Side-chain replacements in a minibinder against an FHA domain-containing protein

The target was an FHA domain-containing protein, represented by this sequence: MFKLSCNDSQTSIPDGSDLKLGRAQSNDIVCDDREASRFHGEFKVQSGQLTYRDLESTNGTLVNGEKVAPYMWQILTDGHTVQIGDWVATVVVVEEKASTSAKREHKLPMPTVDPAGPTSASEVTGRHVIPPELRADK

The starting design was a minibinder of 66 residues: SEEEIRRTKRFFNRLHYFLARMRRRMLKRASGGERERIKRMFDRIWFMASMMRARMLARLYAEAAQ

Modelled complex:
């Protein structure tokens, strides 16, 4: 689950969604900065990765402090920033089971061994039960 | 080969600016359903170009780490 943290607020980015960013009120994320174009950029979740691209804005977008070319998709991960003028959004990756942690249901030391990764729905006897509230997915 | 990394970034930046210009010109002459087809075509081109850039840079960074 991805969120954008902007100053005092957060905006959730649902899986498989496209969210427009810009100064116009019709955007999904409204950036009220004078340097923002009416339709400045967009966020899209593609193949489980949050991506951003500039839509040929007048003043451009800084991703992690570097100006990006128009329409070029930038893969965003936790802690990455998107900046337009003084407006800054920070990507926050939130896992359903904990505030910070591995992507797996294993709780601790990372099992960096990749040969034994469960290939099916992670069904291995001997794992702990996940409370229903932590499984907000379908 | 930091120089190759910089050249690769510059190449894709120039390519994306060029493609953005072409898209704008084609959309000026298109109407109706043609506009949506053009938008989808460029979206595919940019996705492929972005993936190619990512793969090339990953390879170059891996070589630099050796």

The site centred on a target loop that presented Ala69, Pro70, Tyr71, Met72 and Trp73, a run of largely nonpolar and aromatic side chains. Beside it lay the target's Glu56, in another loop, and its strand residues Gln46 and Arg53. The binder met this surface with two helices.

All structures and binding effects described here were inferred by computation, and none was measured. Each trial was made on the best design so far, called the parent, and compared with it.

Trial 1. Three binder replacements were made together: His16 to Leu, Arg23 to Met and Phe47 to Gly. In the parent, His16 lay against target Met72, Arg23 touched and hydrogen-bonded to target Tyr71, and Phe47 rested on target Gln46. Predicted affinity decreased sharply. The variant could not be placed reliably on the target. Losing a hydrogen-bond donor and putting flexible glycine in a helix were both plausible costs, but their effects were not separated.

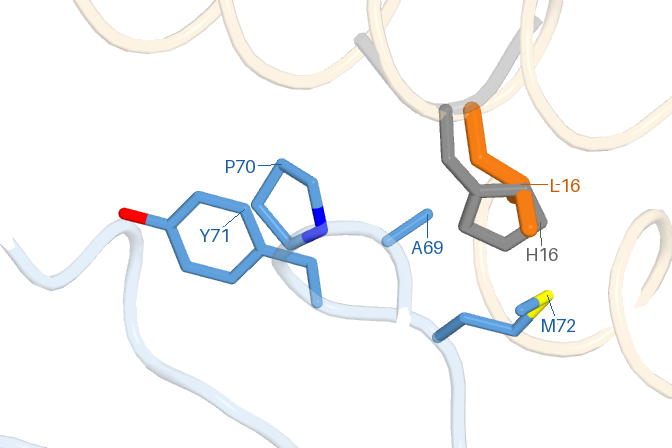
Binder His16 to Leu, overlaid on the parent's pose, with the old side chain in gray, the new one in orange and target Ala69, Pro70, Tyr71 and Met72 in blue. In every panel, a dashed line is a polar contact in that particular model; some don't hold up in repeat predictions, and the text doesn't count them.

Trial 2. The binder's Arg53, which leaned on target Met72 from the second helix, was changed to Met. The replacement was expected to hurt binding, and no dependable arrangement of the complex emerged. Although methionine can pack well against another methionine, the reach or charge of arginine may have mattered here.

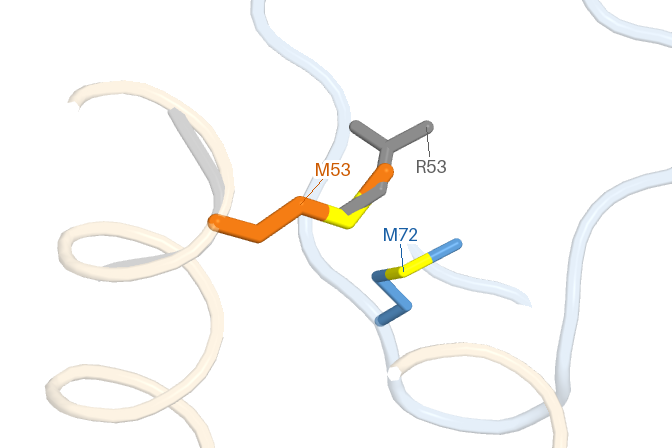
Binder Arg53 to Met beside target Met72, overlaid on the parent's pose.

Trial 3. This trial combined Arg24 to Tyr, Asp43 to Asn and Arg53 to His in the binder. Arg24 had formed a salt bridge with target Glu56, and Asp43 another with target Arg53, while the binder's own Arg53 had touched target Met72. A large decrease in predicted affinity followed, and the binding geometry became uncertain. Removing both salt bridges was a likely contributor, though no single replacement could be blamed.

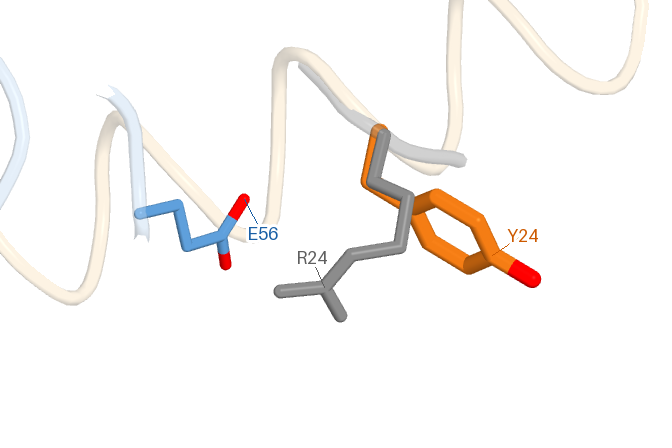
Binder Arg24 to Tyr near target Glu56, overlaid on the parent's pose.

Trial 4. Ala20, in the binder's first helix, sat against target Pro70 and Tyr71 and was changed to Leu. Predicted affinity decreased. No trustworthy pose was obtained, but a space suited to a methyl group may have been too shallow for leucine.

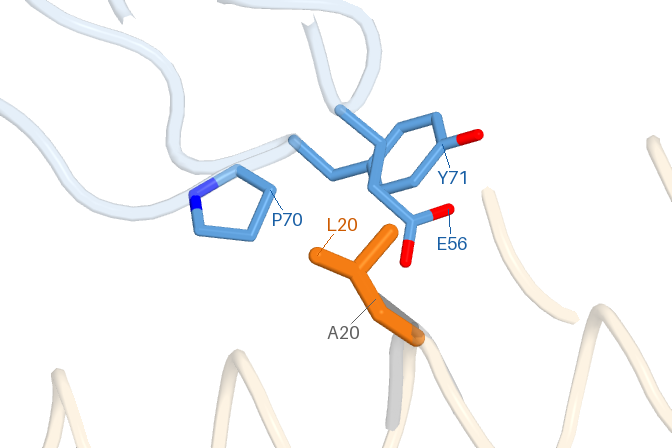
Binder Ala20 to Leu among target Glu56, Pro70 and Tyr71, overlaid on the parent's pose.

Trial 5. Binder Arg24, the salt-bridge partner of target Glu56, was changed to His. This was expected to hurt binding greatly, and it left the binder without a well-defined position. Histidine is shorter than arginine and mostly uncharged at neutral pH, so it probably could not sustain the ion pair.

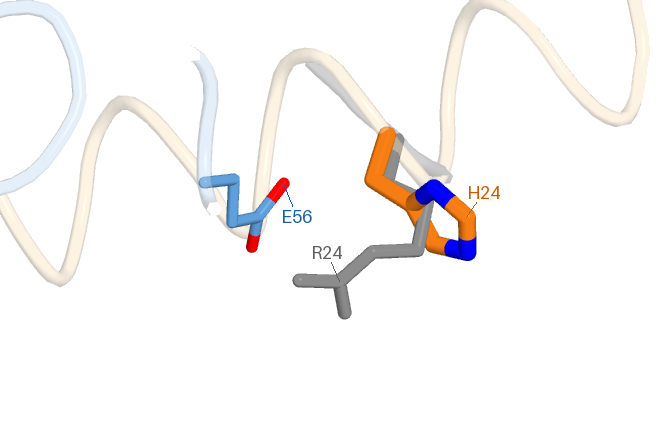
Binder Arg24 to His near target Glu56, overlaid on the parent's pose.

Trial 6. The replacement Tyr17 to Asn altered a first-helix residue that covered target Ala69 and Pro70. Predicted affinity fell steeply, and the new contacts could not be established. Aromatic rings pack well on proline, and a small polar amide probably offered too little surface to do the same.

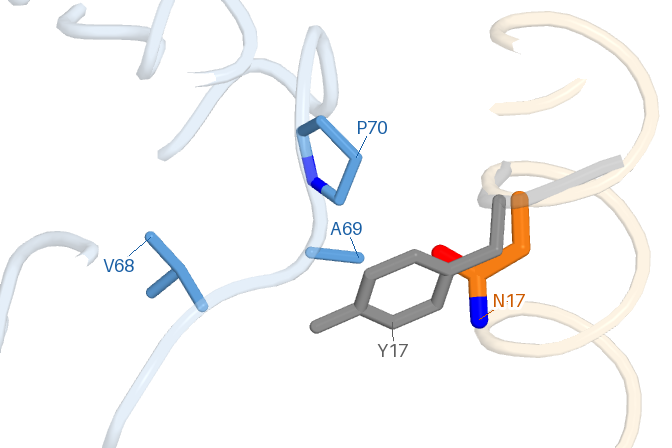
Binder Tyr17 to Asn beside target Val68, Ala69 and Pro70, overlaid on the parent's pose.

Trial 7. The binder received Tyr17 to Ser, Phe47 to Ala and Ser50 to Arg. Tyr17 had covered target Ala69 and Pro70, Phe47 had met target Gln46, and Ser50 had nestled against target Trp73 and hydrogen-bonded to its backbone. The combination was expected to hurt binding severely. No reliable complex was found, perhaps because two aromatic contacts were removed while a long side chain entered a close-fitting position.

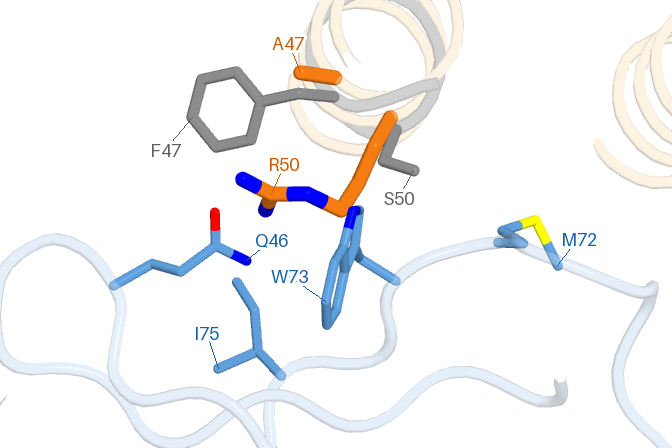
Binder Ser50 to Arg and Phe47 to Ala with target Gln46, Met72, Trp73 and Ile75, overlaid on the parent's pose.

Trial 8. The binder replacements were Asn13 to Thr, His16 to Gln and Trp46 to Phe. Asn13 had only grazed target Ala69 and Met72, His16 had lain against Met72, and Trp46 had rested on target Tyr71. Predicted affinity increased greatly, and the variant became the parent with all three replacements. In a shifted pose, Thr13 brushed Ala69 and Phe46 kept the contact with Tyr71. Gln16 touched Ala69 and Met72 and hydrogen-bonded to the target backbone at Pro70 and Tyr71. These bonds or the smaller ring at position 46 may have seated the loop better, but the credit could not be divided.

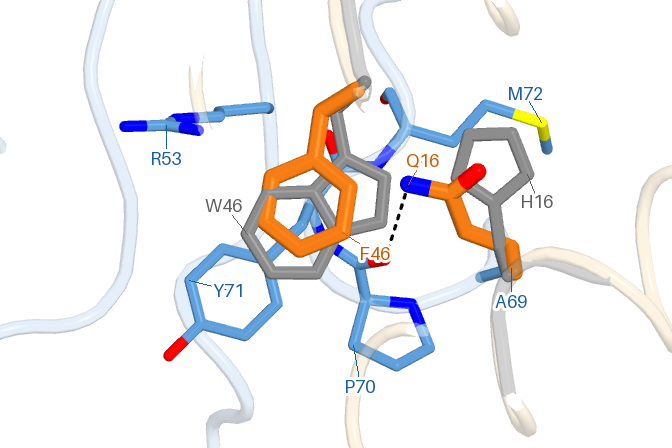
Binder His16 to Gln and Trp46 to Phe with target Arg53 and Ala69 through Met72, the earlier binder overlaid on the variant's pose.

Trial 9. Glu2 to Leu, Ala49 to Leu and Tyr61 to Glu changed three binder residues that had no consistent contact with the target. Predicted affinity was essentially unchanged, and the parent was retained. The pose shifted, but none of the new side chains engaged the target steadily, which probably explained the indifference.

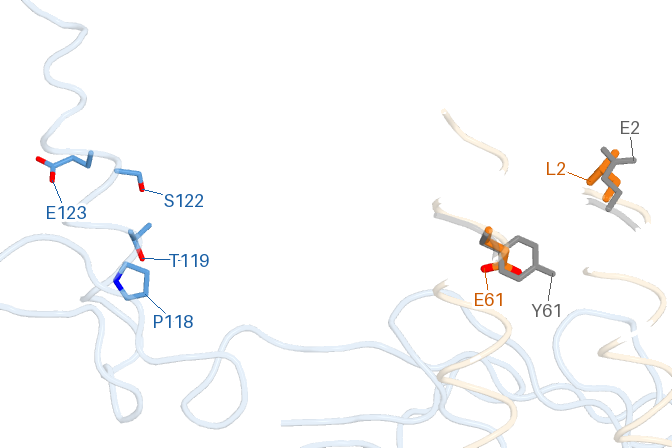
Binder Tyr61 to Glu and Glu2 to Leu, shown with target Pro118, Thr119, Ser122 and Glu123.

Trial 10. Ala49 to Leu was made alone, at a second-helix position without lasting target contact. It was expected neither to help nor to hurt, and was not kept. Despite some movement of the binder, Leu49 also stayed out of the interface. Added nonpolar surface apparently brought nothing without a partner to cover.

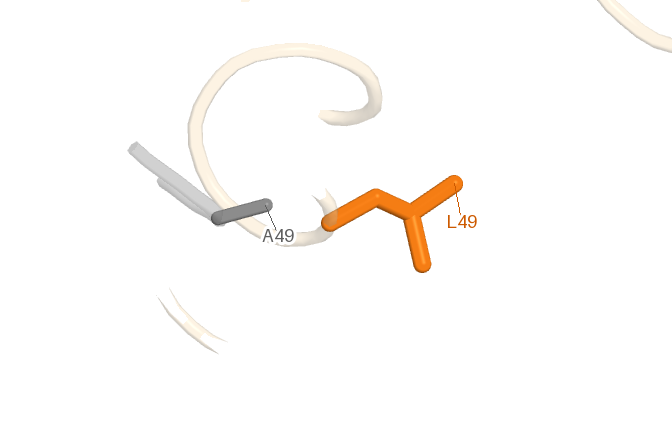
Binder Ala49 to Leu, with no target residue close enough to be drawn.

Trial 11. This trial joined Tyr17 to Trp, Phe46 to Tyr and Ala54 to Glu in the binder. Tyr17 had covered target Ala69 and Pro70, Phe46 had touched target Tyr71, and Ala54 had lacked a steady partner. There was a large decrease in predicted affinity. The binder adopted a different pose, with Trp17 spanning target Lys67 through Pro70, Tyr46 meeting target Tyr71 and Met72, and Glu54 lying on target Ile75. The broader contact did not explain the loss, although placing a hydroxyl or a carboxylate against nonpolar groups could have been costly.

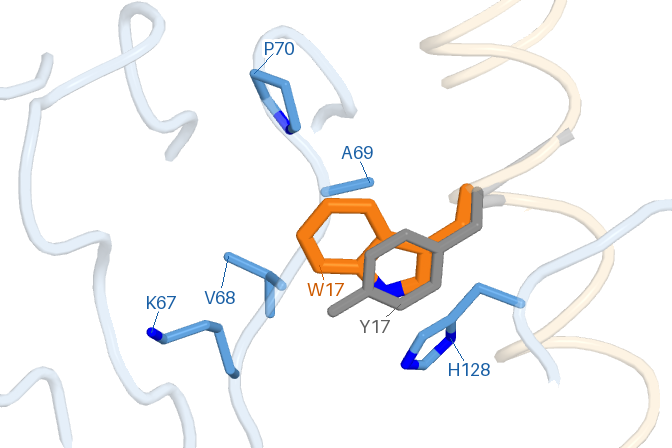
Binder Tyr17 to Trp with target Lys67 through Pro70 and His128, the earlier binder overlaid on the variant's pose.

Trial 12. Ala20 to Leu was made in the parent from trial 8, where the binder's alanine still faced target Pro70 and Tyr71. Predicted affinity decreased sharply. Leu20 touched the same two residues, but the pose moved. The extra bulk probably displaced the helix from its preferred seat without earning a new partner.

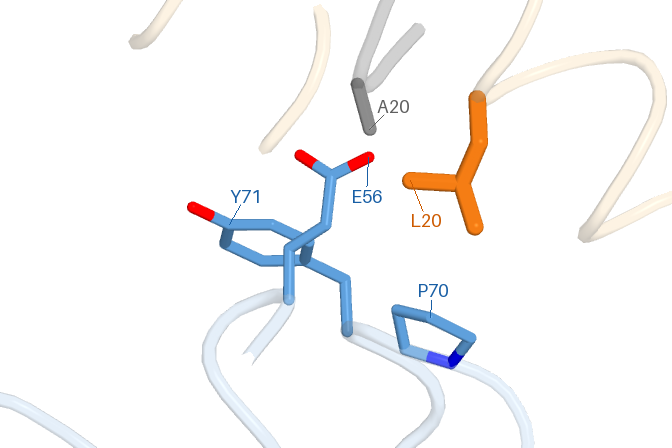
Binder Ala20 to Leu among target Glu56, Pro70 and Tyr71.

Trial 13. Binder Phe46, whose ring lay against target Tyr71, was changed to Tyr on its own. The replacement was expected to hurt binding greatly, and the complex could no longer be modelled with confidence. Only a hydroxyl had been added, suggesting that the position disfavored extra size or polarity. That reading also fitted the gain that accompanied removal of tryptophan in trial 8, and could account for the loss in trial 11.

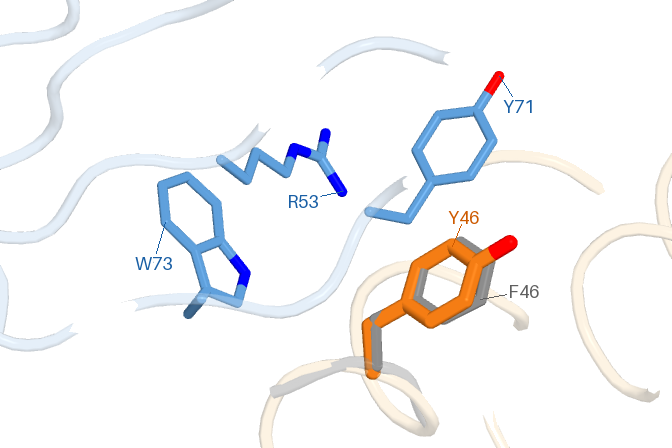
Binder Phe46 to Tyr with target Arg53, Tyr71 and Trp73, overlaid on the parent's pose.

Trial 14. Binder Gln16 was changed to Phe. The glutamine had touched target Ala69 and Met72 and hydrogen-bonded to the backbone of target Pro70 and Tyr71. Predicted affinity increased, and Phe16 was carried forward in the new parent. With a shift in pose, the ring settled against Ala69, Tyr71 and Met72. Covering this nonpolar patch apparently outweighed the lost hydrogen bonds, which must repay the cost of stripping water from both partners before they add stability.

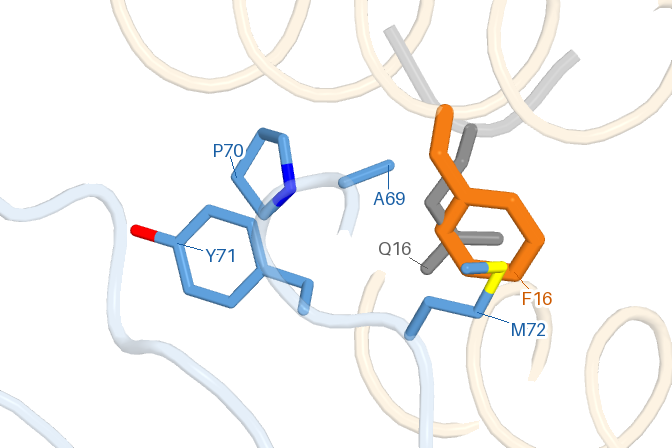
Binder Gln16 to Phe beside target Ala69, Pro70, Tyr71 and Met72.

Trial 15. Ser50 to His altered the binder residue that touched target Trp73 and hydrogen-bonded to its backbone. The result was a decrease in predicted affinity. His50 still met Trp73, but the hydrogen bond was gone, and the shifted pose brought binder Ala20 against target Glu56. Serine's short hydroxyl-bearing side chain probably reached the backbone in a way that a larger one could not.

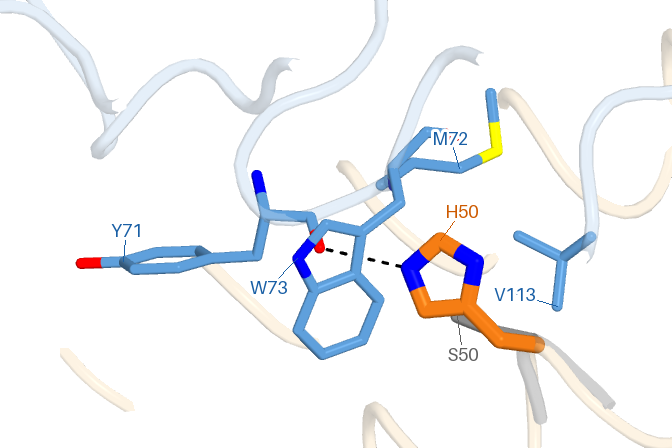
Binder Ser50 to His with target Tyr71, Met72, Trp73 and Val113, the earlier binder overlaid on the variant's pose.

Trial 16. Binder Ala20, lying against target Pro70 and Tyr71, was changed to His. This was expected to hurt binding. His20 retained both contacts and also touched and hydrogen-bonded to target Glu56, while the pose shifted. As with leucine, the cost of accommodating a larger group seemed to exceed anything it added.

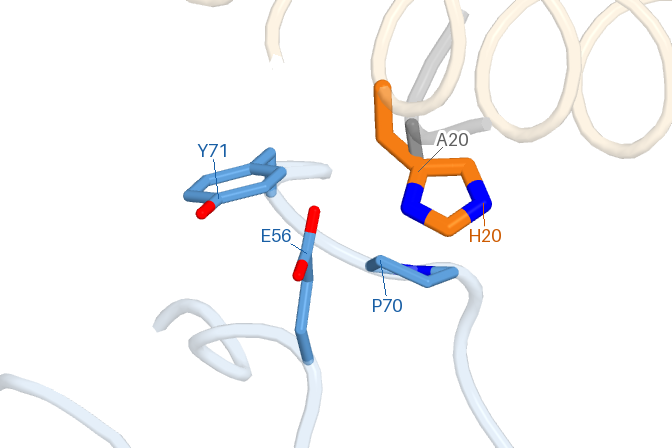
Binder Ala20 to His among target Glu56, Pro70 and Tyr71.

Trial 17. The binder received Ala20 to Ser, Arg21 to Leu and Ser50 to Arg. Ala20 had faced target Pro70 and Tyr71, Arg21 had made no regular contact, and Ser50 had touched target Trp73 and bonded to its backbone. Predicted affinity decreased greatly, and no convincing pose remained. Arginine at position 50 was a reasonable suspect in view of trials 7 and 15, but it was never tested alone.

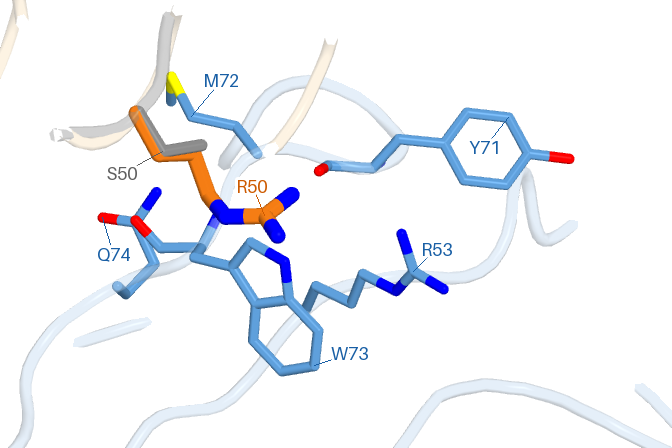
Binder Ser50 to Arg with target Arg53 and Tyr71 through Gln74, overlaid on the parent's pose.

The best design overall came from trial 14: SEEEIRRTKRFFTRLFYFLARMRRRMLKRASGGERERIKRMFDRIFFMASMMRARMLARLYAEAAQ

It differed from the start by Asn13 to Thr, His16 to Phe and Trp46 to Phe, and its predicted affinity was much higher. Its confidently modelled interface also included a salt bridge between binder Lys9 and target Glu66.

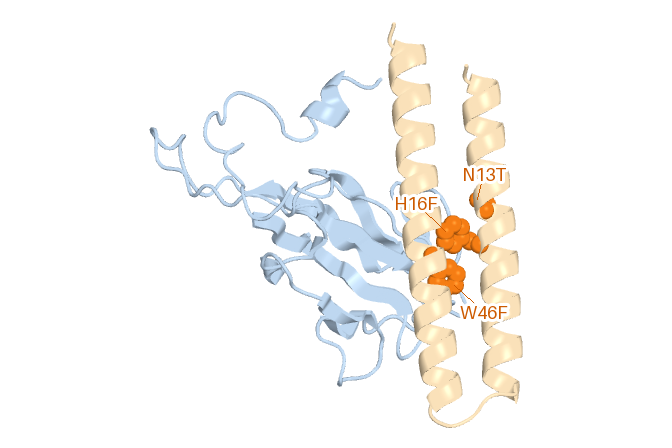
The final complex, with the target in pale blue, the binder in pale orange and the side chains that differ from the start as orange spheres.

The predictions favored a binder that surrounded the target loop with aromatic rings: Phe16 against Ala69, Tyr71 and Met72, Tyr17 over Ala69 and Pro70, and Phe46 against Tyr71. They also favored two small binder residues, Ala20 facing target Pro70 and Tyr71, and Ser50 bonded to the backbone of target Trp73. Arginine was preferred at binder position 24, paired with target Glu56, and at 53, along target Met72. Binder Arg23, Asp43 and Phe47 kept their contacts with target Tyr71, Arg53 and Gln46 respectively, but were changed only in combinations, so their individual worth remained uncertain.

The predictions argued against bulk at binder positions 20 and 50, a ring hydroxyl at 46, a small polar residue at 17 and loss of the positive charge at 24. The replacements tried only outside the interface made little difference. Within it, predicted affinity followed the size and chemical fit of each side chain more closely than the mere addition of contacts.